The surface this nanobody covers is mostly loop, with a little strand and helix, and it mixes acidic side chains with aromatic and aliphatic ones. It belongs to a DUF551 domain-containing protein from Xenorhabdus, possibly just one domain of the full protein.

Target sequence: MIKINQSELLVAILNEAARQNSGIEIEGHQFNEITKAADLICAVLEGKAIEQQMIPWVNVQDRMPVDDDGYSPPCLVYVSCGSLSGGGYDHWDTNINQWSVHENDEVTHWCYMTDIPAPVTKEKQP

Starting nanobody: QVQLVESGGGVVQAGGSLRLSCAASGSTSGIVVTAWYRQAPGNVRRLVAAIKIRGGKLNYEDSVRGRFTISRDNAENTVSLQMNSLKPEDTAIYYCNVRYHDFRLFRLYQSWGQGTQVTVSS

Modelled complex:
């Protein structure tokens, strides 16, 4: 997981700017613009990291879902079959070591349905 | 809701054969796996054989492989277990089982039959 500390990024940008411009003071309006740029960069990098981890995919080669009385809790599965790919719903059946619906070789990743993050909604400030 | 009715149990001599049948009724469109389990006295219920509906892949307990054959009649929503070369160790209550998905609620349900007794005498 990539975590970006905005304060650390800001300090790094300011230190590099100071290093390249040796002895130049940063004026208040320049500091504000550098802070805005750092905030934007953090938001973009965090957005890309969040998108990559929005669904906490587990590779089937790493581990399979846990048993809950002969089959797993409900899973989101990523299915790749020839030219078709996409999300599906399944359970891992531990009695037969098979996905209940999909063929084993067409499922590459899974995650528990309960681990899917809630959608982000716009919050209005009271 | 899926309802299951087993038939075909009984008493047979060692080396003999029996065929169990299980009819499914009700909301059967979501069935993804059909299976037979058995429970010997004093033991837990264990999988004997299963059919995964998509692809038709079969699964058998090691002790019955080559002797038992599970099959499904798609038109009649029935599953059968042909049991050949029966041994006294096969004596148990046999249960039909289905696993079915509710794709609206993302849930898996199981239905069990009432069980049918198979007794293999030496």
């Amino acid at each position: 997981m990539i975590k970006i500390n905005q304060s650390e990024l800001l300090v790094a940008i300011l230190n590099e700017a100071a290093r390249q411009n040796s002895g130049i003071e940063i004026e208040g309006h320049q500091f504000n613009e550098i802070t805005k740029a750092a905030d934007l960069i953090c938001a973009v990098l965090e957005g890309k990291a969040i998108e990559q981890q929005m669904i906490p995919w587990v590779n089937v080669q790493d581990r399979m879902p846990v048993d809950d009385d002969g089959y797993s809790p409900p899973c989101l599965v990523y299915v790749s079959c020839g030219s078709l790919s996409g999300g599906g719903y399944d359970h891992w059946d531990t009695n037969i070591n098979q996905w209940s619906v999909h063929e084993n070789d067409e499922v590459t990743h899974w995650c528990y349905m309960t681990d899917i993050p809630a959608p982000v909604t716009k919050e209005k400030q009271p | 809701q899926v309802q299951l009715v087993e038939s075909g149990g009984g008493v047979v001599q060692a080396g003999g054969s029996l065929r169990l049948s299980c009819a499914a009724s009700g909301s059967t469109s979501g069935i993804v796996v059909t299976a037979w389990y058995r429970q010997a006295p004093g033991n837990v219920r264990r999988l004997v054989a299963a059919i995964k509906i998509r692809g038709g892949k079969l699964n058998y307990e090691d002790s019955v492989r080559g002797r038992f054959t599970i099959s499904r009649d798609n038109a009649e929503n029935t599953v059968s277990l042909q049991m050949n070369s029966l041994k006294p160790e096969d004596t148990a209550i046999y249960y039909c089982n289905v696993r079915y998905h509710d794709f609206r609620l993302f849930r898996l349900y199981q239905s069990w039959g009432q069980g049918t007794q198979v007794t293999v005498s030496s």

Residues are numbered sequentially along each chain, with no antibody scheme. Every structure and outcome here is computed, and none is measured.

At the start, the binder's CDR1 rests on target I96, S100 and V101, while CDR2 reaches from target I96 to E106. CDR3 lies across target Y71, Y89, H91, D93 and M113. Each round makes swaps in the best binder so far, called the reference, and is compared with it.

Is this binder improved by D102S + F106W? It appears not; predicted binding worsens. In CDR3, D102 only grazes target Y89, while F106 lies against target Y89 and M113. Serine removes a charge and tryptophan enlarges a ring, but the variant cannot be placed reliably on the target, so contacts cannot explain the loss. The starting design remains the reference.

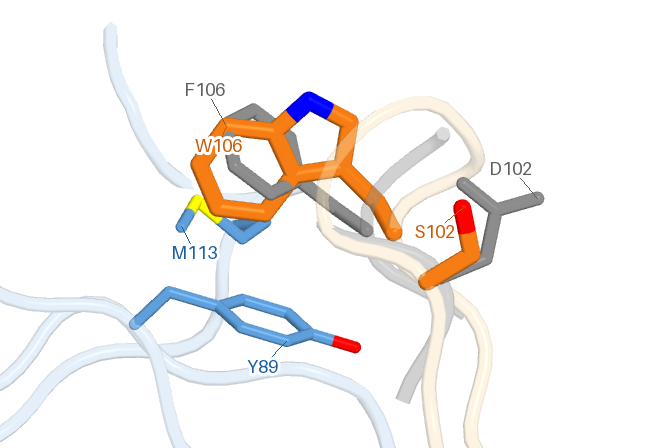
F106W and D102S beside target Y89 and M113, with old side chains gray, new ones orange and target residues blue. The close-ups each come from a single predicted structure, whose polar contacts are dashed; the description keeps to bonds found in a majority of the models.

Could you tell me whether K57H + H101V is likely to hurt the interaction? No, it is predicted to help. In CDR2, histidine keeps the lysine's contact with target Q98 and adds a hydrogen bond to target E103. In CDR3, the smaller valine still touches target Y89 but gives up D90 and H91.

Nearby, binder K52 gains packing and a hydrogen bond with target Q98, and binder R54 settles against target E103, while binder V32 and K52 lose touch with target V101. The richer polar network may account for the gain, though neither swap is tested alone. Both enter the reference.

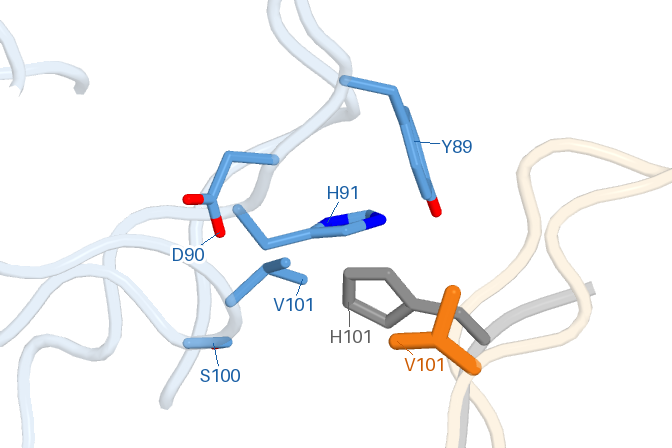
H101V with target Y89, D90, H91, S100 and V101.

Tighter or looser binding after R54Y + R99Y + F106G + R107K? Much looser, by prediction, and no dependable binding arrangement emerges. In the reference, R54 in CDR2 forms a salt bridge with target E106, and R99 in CDR3 forms one with target D93. Tyrosine can make neither. Glycine also removes the ring beside target Y89 and M113, while R107K keeps its charge at a position that bonds to Y89 through the backbone. Several losses probably add up.

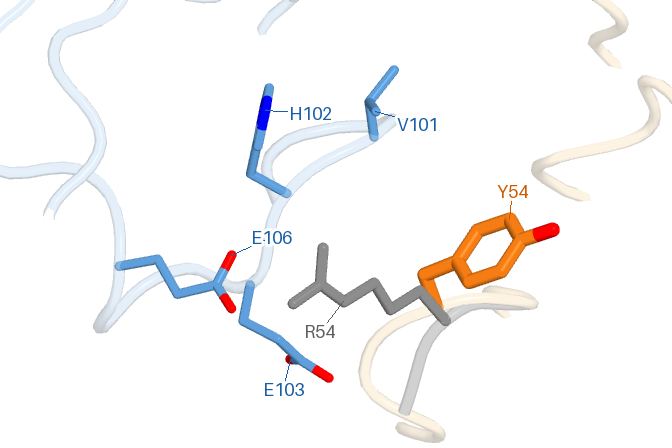
R54Y laid onto the earlier design's pose, near target V101, H102, E103 and E106.

What's the likely effect of R54L + N59Y? Likely a loss in binding. Both swaps are in CDR2. Leucine touches target H102 and E103 but cannot keep the salt bridge to E106, and tyrosine leans on target I96 just as asparagine does. The inference is that nonpolar contact is a poor trade for a charge pair beside two glutamates, though N59Y may contribute.

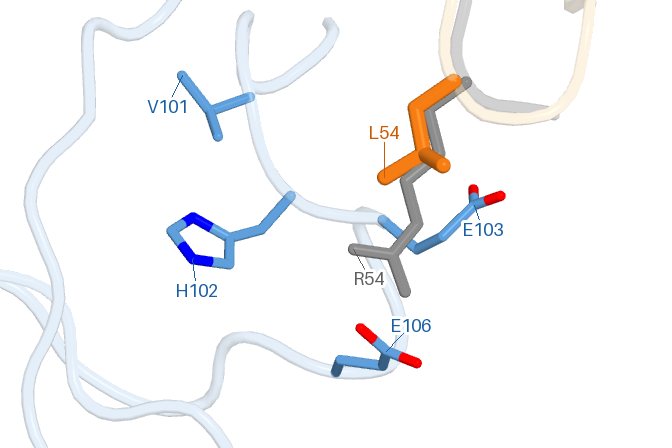
R54L among target V101, H102, E103 and E106.

Does G55Y + R99F improve the binder? It appears not; predicted binding falls sharply, and the variant's position is uncertain. G55 in CDR2 just brushes target E103, and a tyrosine there adds bulk and restricts the backbone. Phenylalanine at 99 leaves target D93 without its positive partner. Either could be responsible.

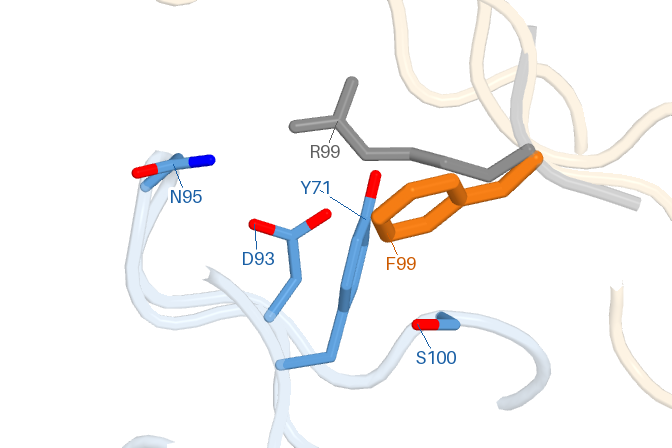
R99F laid onto the earlier design's pose, near target Y71, D93, N95 and S100.

Would you expect R54F + R99T to hurt the interaction? Yes, it likely hurts badly. These swaps remove the charges that pair with target E106 and D93, putting a neutral ring at one site and a short polar side chain at the other. There is no trustworthy model of the complex, but losing both salt bridges is a plausible cause.

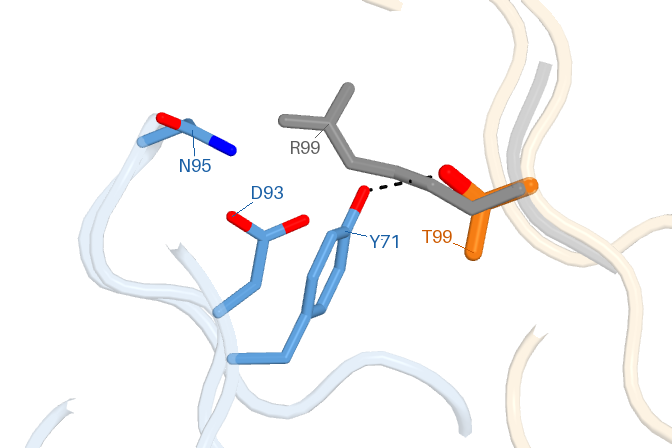
R99T beside target Y71, D93 and N95.

Is binding tighter or looser with R99Y + L108M? Far looser, the prediction says, with no clear placement. L108 in CDR3 sits against target Y71 and H91, and methionine keeps that position hydrophobic. Tyrosine at 99 is the more drastic change, again removing the charge facing target D93, so suspicion falls mainly there.

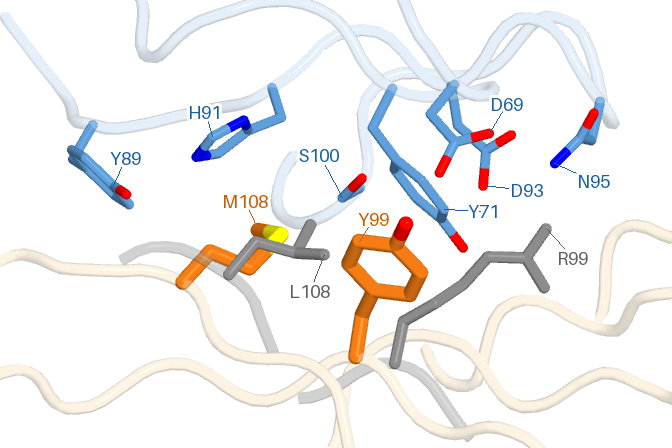
L108M and R99Y near target Y71, H91 and D93.

What is K52I + G55D + F103P + F106L likely to do? Likely a large loss in binding, and the model settles on no convincing arrangement. Binder K52 hydrogen bonds to target Q98 and to the backbone of target W99 and H102, which an isoleucine side chain cannot do. G55D puts a negative charge near target E103. In CDR3, proline and leucine replace two rings that rest on target Y89. The blame cannot be divided among them.

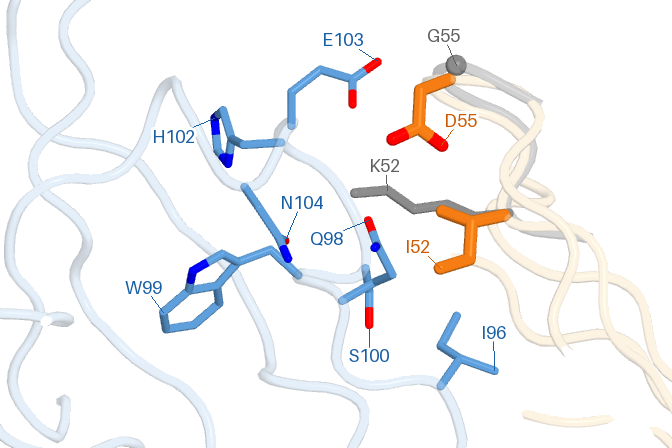
K52I and G55D laid onto the earlier design's pose, near target Q98, W99, H102 and E103.

Is the binder improved by R54S + F106Y? It appears not; computed binding weakens. Serine hydrogen bonds to target E103 and the backbone of target V101, but the salt bridge to E106 disappears, as does binder K52's hydrogen bond to target Q98. Tyrosine stays on target Y89 and adds a backbone hydrogen bond to it, yet loses target M113. The new hydrogen bonds seem not to repay what is given up.

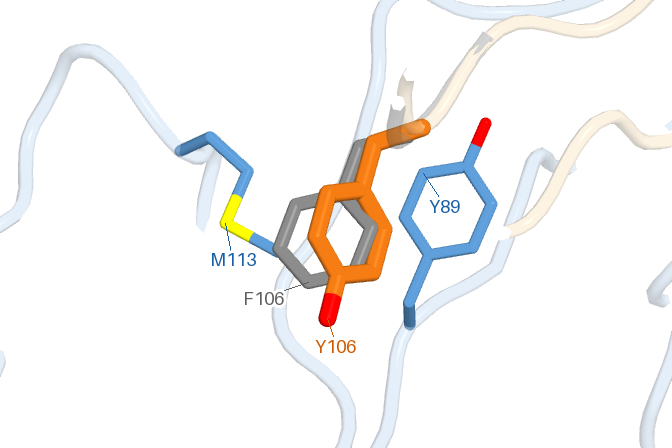
F106Y beside target Y89 and M113.

Is R54D + F103N likely to harm the interaction? Yes, the predicted harm is large, and the binding mode is unresolved. Aspartate reverses the binder's charge next to target E103 and E106, presumably turning attraction into repulsion. Asparagine replaces a ring that covers target Y89 and V101 with a small polar group, which probably suits those nonpolar surfaces less well.

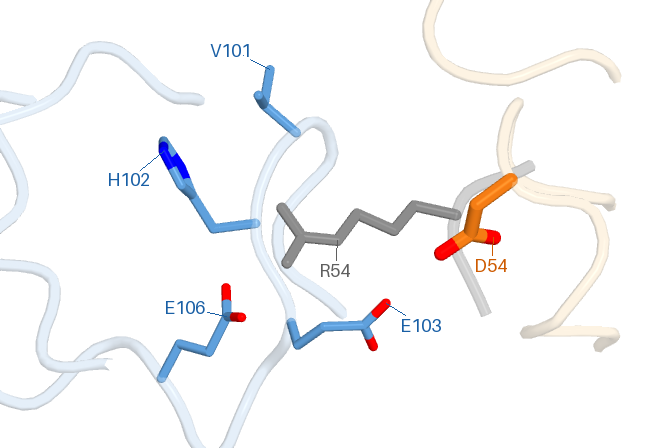
R54D near target V101, H102, E103 and E106.

Tighter or looser with R99T + L108D? Much looser is the prediction, without a reliable structure to inspect. Threonine cannot replace the salt bridge to target D93. Aspartate puts a charge where leucine meets the rings of target Y71 and H91, and burying it there would probably cost favorable contact with water.

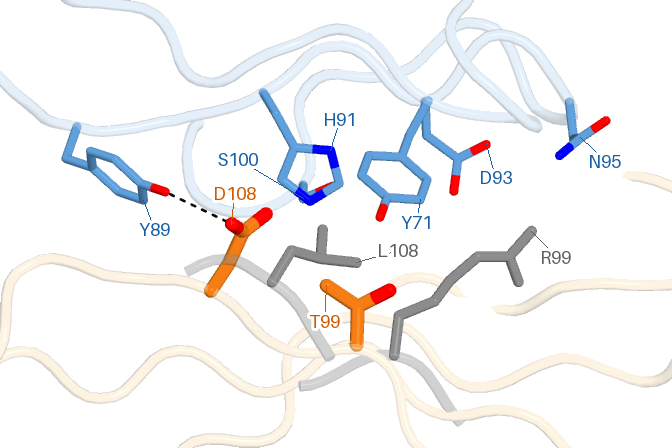
L108D and R99T near target Y71, H91 and D93.

What's the likely effect of G30N + R99K + Y100K + F106W? Likely a gain in binding. Lysine at 99 preserves the salt bridge to target D93 and adds a hydrogen bond to the backbone of target G70. Tryptophan keeps the contacts with target Y89 and M113. Binder positions 30, in CDR1, and 100, in CDR3, make no lasting contact before or after.

Elsewhere, binder Q110 gains hydrogen bonds to the side chain and backbone of target D69, and binder V101 now meets target V101. Keeping the charge at 99 may allow this closer fit, but no single swap can take the credit. All four join the reference, including F106W, which was part of a losing pair in round 1.

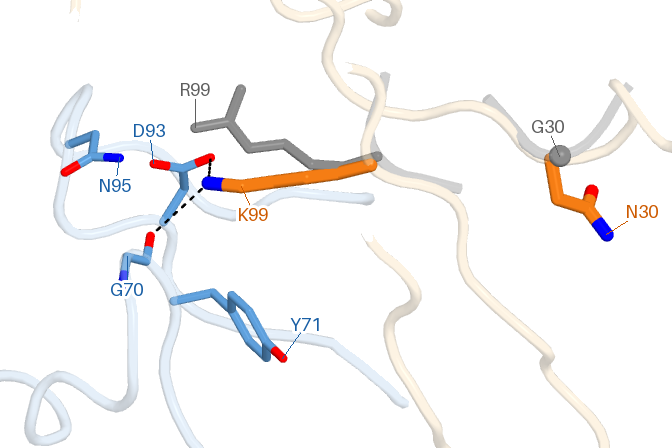
R99K and G30N, with target G70, Y71, D93 and N95.

Does the binder benefit from V32L + Q110M? It appears not; predicted binding drops steeply, and its placement becomes doubtful. Q110 in CDR3 lies against target Y71 and hydrogen bonds to D69, and methionine lacks the amide for that side-chain bonding. Leucine also adds bulk where V32 in CDR1 meets target S100. Lost bonds or crowding could each be at work.

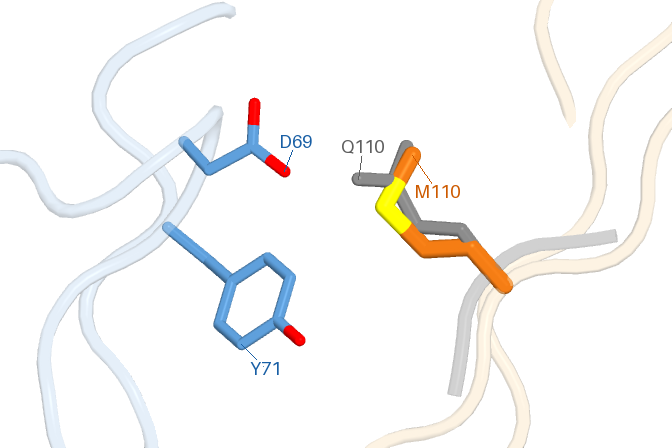
Q110M beside target D69 and Y71.

Should we expect H57Q + D102Y to hurt? Yes, it likely hurts a great deal, and no credible complex is found. Binder H57 rests on target Q98 and hydrogen bonds to E103; glutamine can also form hydrogen bonds but lacks the flat ring. Tyrosine puts a large group at 102, which scarcely reaches target Y89. The known contacts leave so large a loss unexplained.

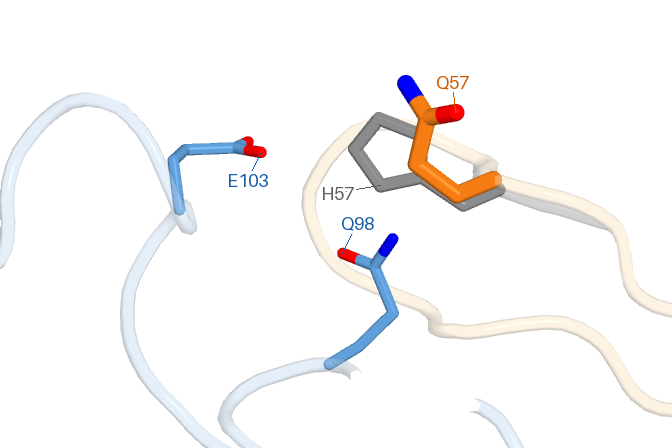
H57Q beside target Q98 and E103.

Tighter or looser binding after D102S + L108M? Tighter, as modelled. Serine skims target Y89 much as aspartate does, and methionine keeps the contacts with target Y71 and H91, so the contacts do not explain the gain. Flexible methionine may fit the rings better, or shedding a negative charge may suit this acidic surface. Both swaps enter the reference. Each appeared earlier in a losing pair, so partners and background seem to matter.

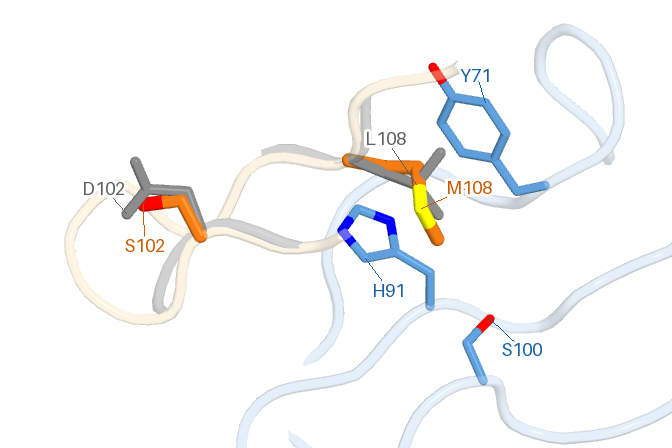
L108M and D102S, with target Y71, H91 and S100.

What would V33I + W106P + R107E + M108L probably do? Likely a large loss in binding. In CDR1, isoleucine keeps target I96 and adds D93 and S100. But binder positions 106 to 108 all let go, losing target Y89, M113, Y71 and H91. Binder K99 also loses its bond to target G70, and binder V101 and F103 leave target V101. Since leucine at 108 makes contact in earlier designs, the proline or the charge reversal may be displacing the loop.

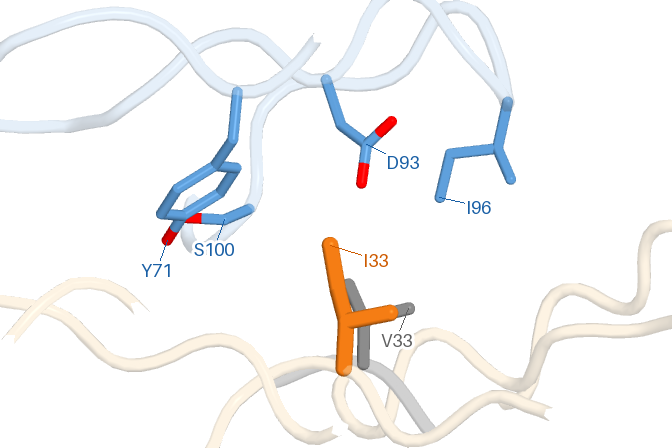
V33I among target Y71, D93, I96 and S100.

Is this binder improved by G55L + K99R + F103E + M108R? It appears not; predicted binding is far weaker, with no secure placement. Arginine at 99 pairs with target D93 in earlier designs, so the other swaps are likelier causes. Leucine adds bulk near target E103, glutamate replaces the ring on target Y89 and V101, and arginine brings a charge to the hydrophobic contact with target Y71 and H91.

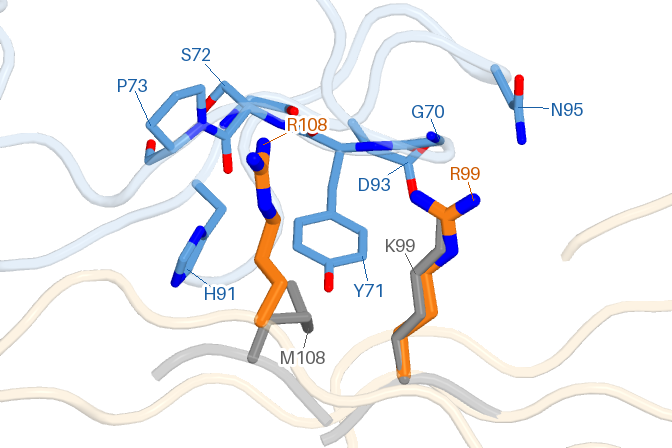
K99R and M108R laid onto the earlier design's pose, near target G70, Y71, H91 and D93.

The best design overall is the reference from round 15, carrying G30N + K57H + R99K + Y100K + H101V + D102S + F106W + L108M. Its predicted binding is far better than the start's, though the modelled interface is only moderately certain.

Final nanobody: QVQLVESGGGVVQAGGSLRLSCAASGSTSNIVVTAWYRQAPGNVRRLVAAIKIRGGHLNYEDSVRGRFTISRDNAENTVSLQMNSLKPEDTAIYYCNVKKVSFRLWRMYQSWGQGTQVTVSS

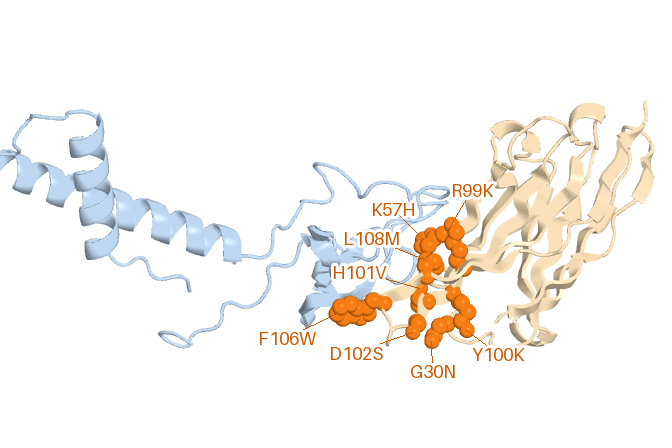
The whole final complex, with the target pale blue, the binder pale orange and side chains that differ from the start as orange spheres.

What does this target want from a binder? Every round combines swaps, so these preferences are inferred. The predictions favor positive charges facing its acids: arginine at binder 54 for target E106, and lysine or arginine at binder 99 for target D93. They favor hydrogen-bonding side chains at binder K52, H57 and Q110, serving target Q98, E103 and D69 respectively.

They also favor hydrophobic cover from CDR3: valine at 101 and phenylalanine at 103 over target Y89 and V101, tryptophan or phenylalanine at 106 spanning target Y89 and M113, and methionine or leucine at 108 against target Y71 and H91. Binder R107 adds a backbone bond to target Y89, while binder V32, V33, Y37, L47 and N59 support the interface around target N95, I96 and S100.

The predictions argue against removing the charge at binder 54 or 99, replacing glycine 55, placing charges at 103 or 108, and putting proline into CDR3's contact positions. Above all, they favor modest swaps that keep both salt bridges and the CDR3 packing intact.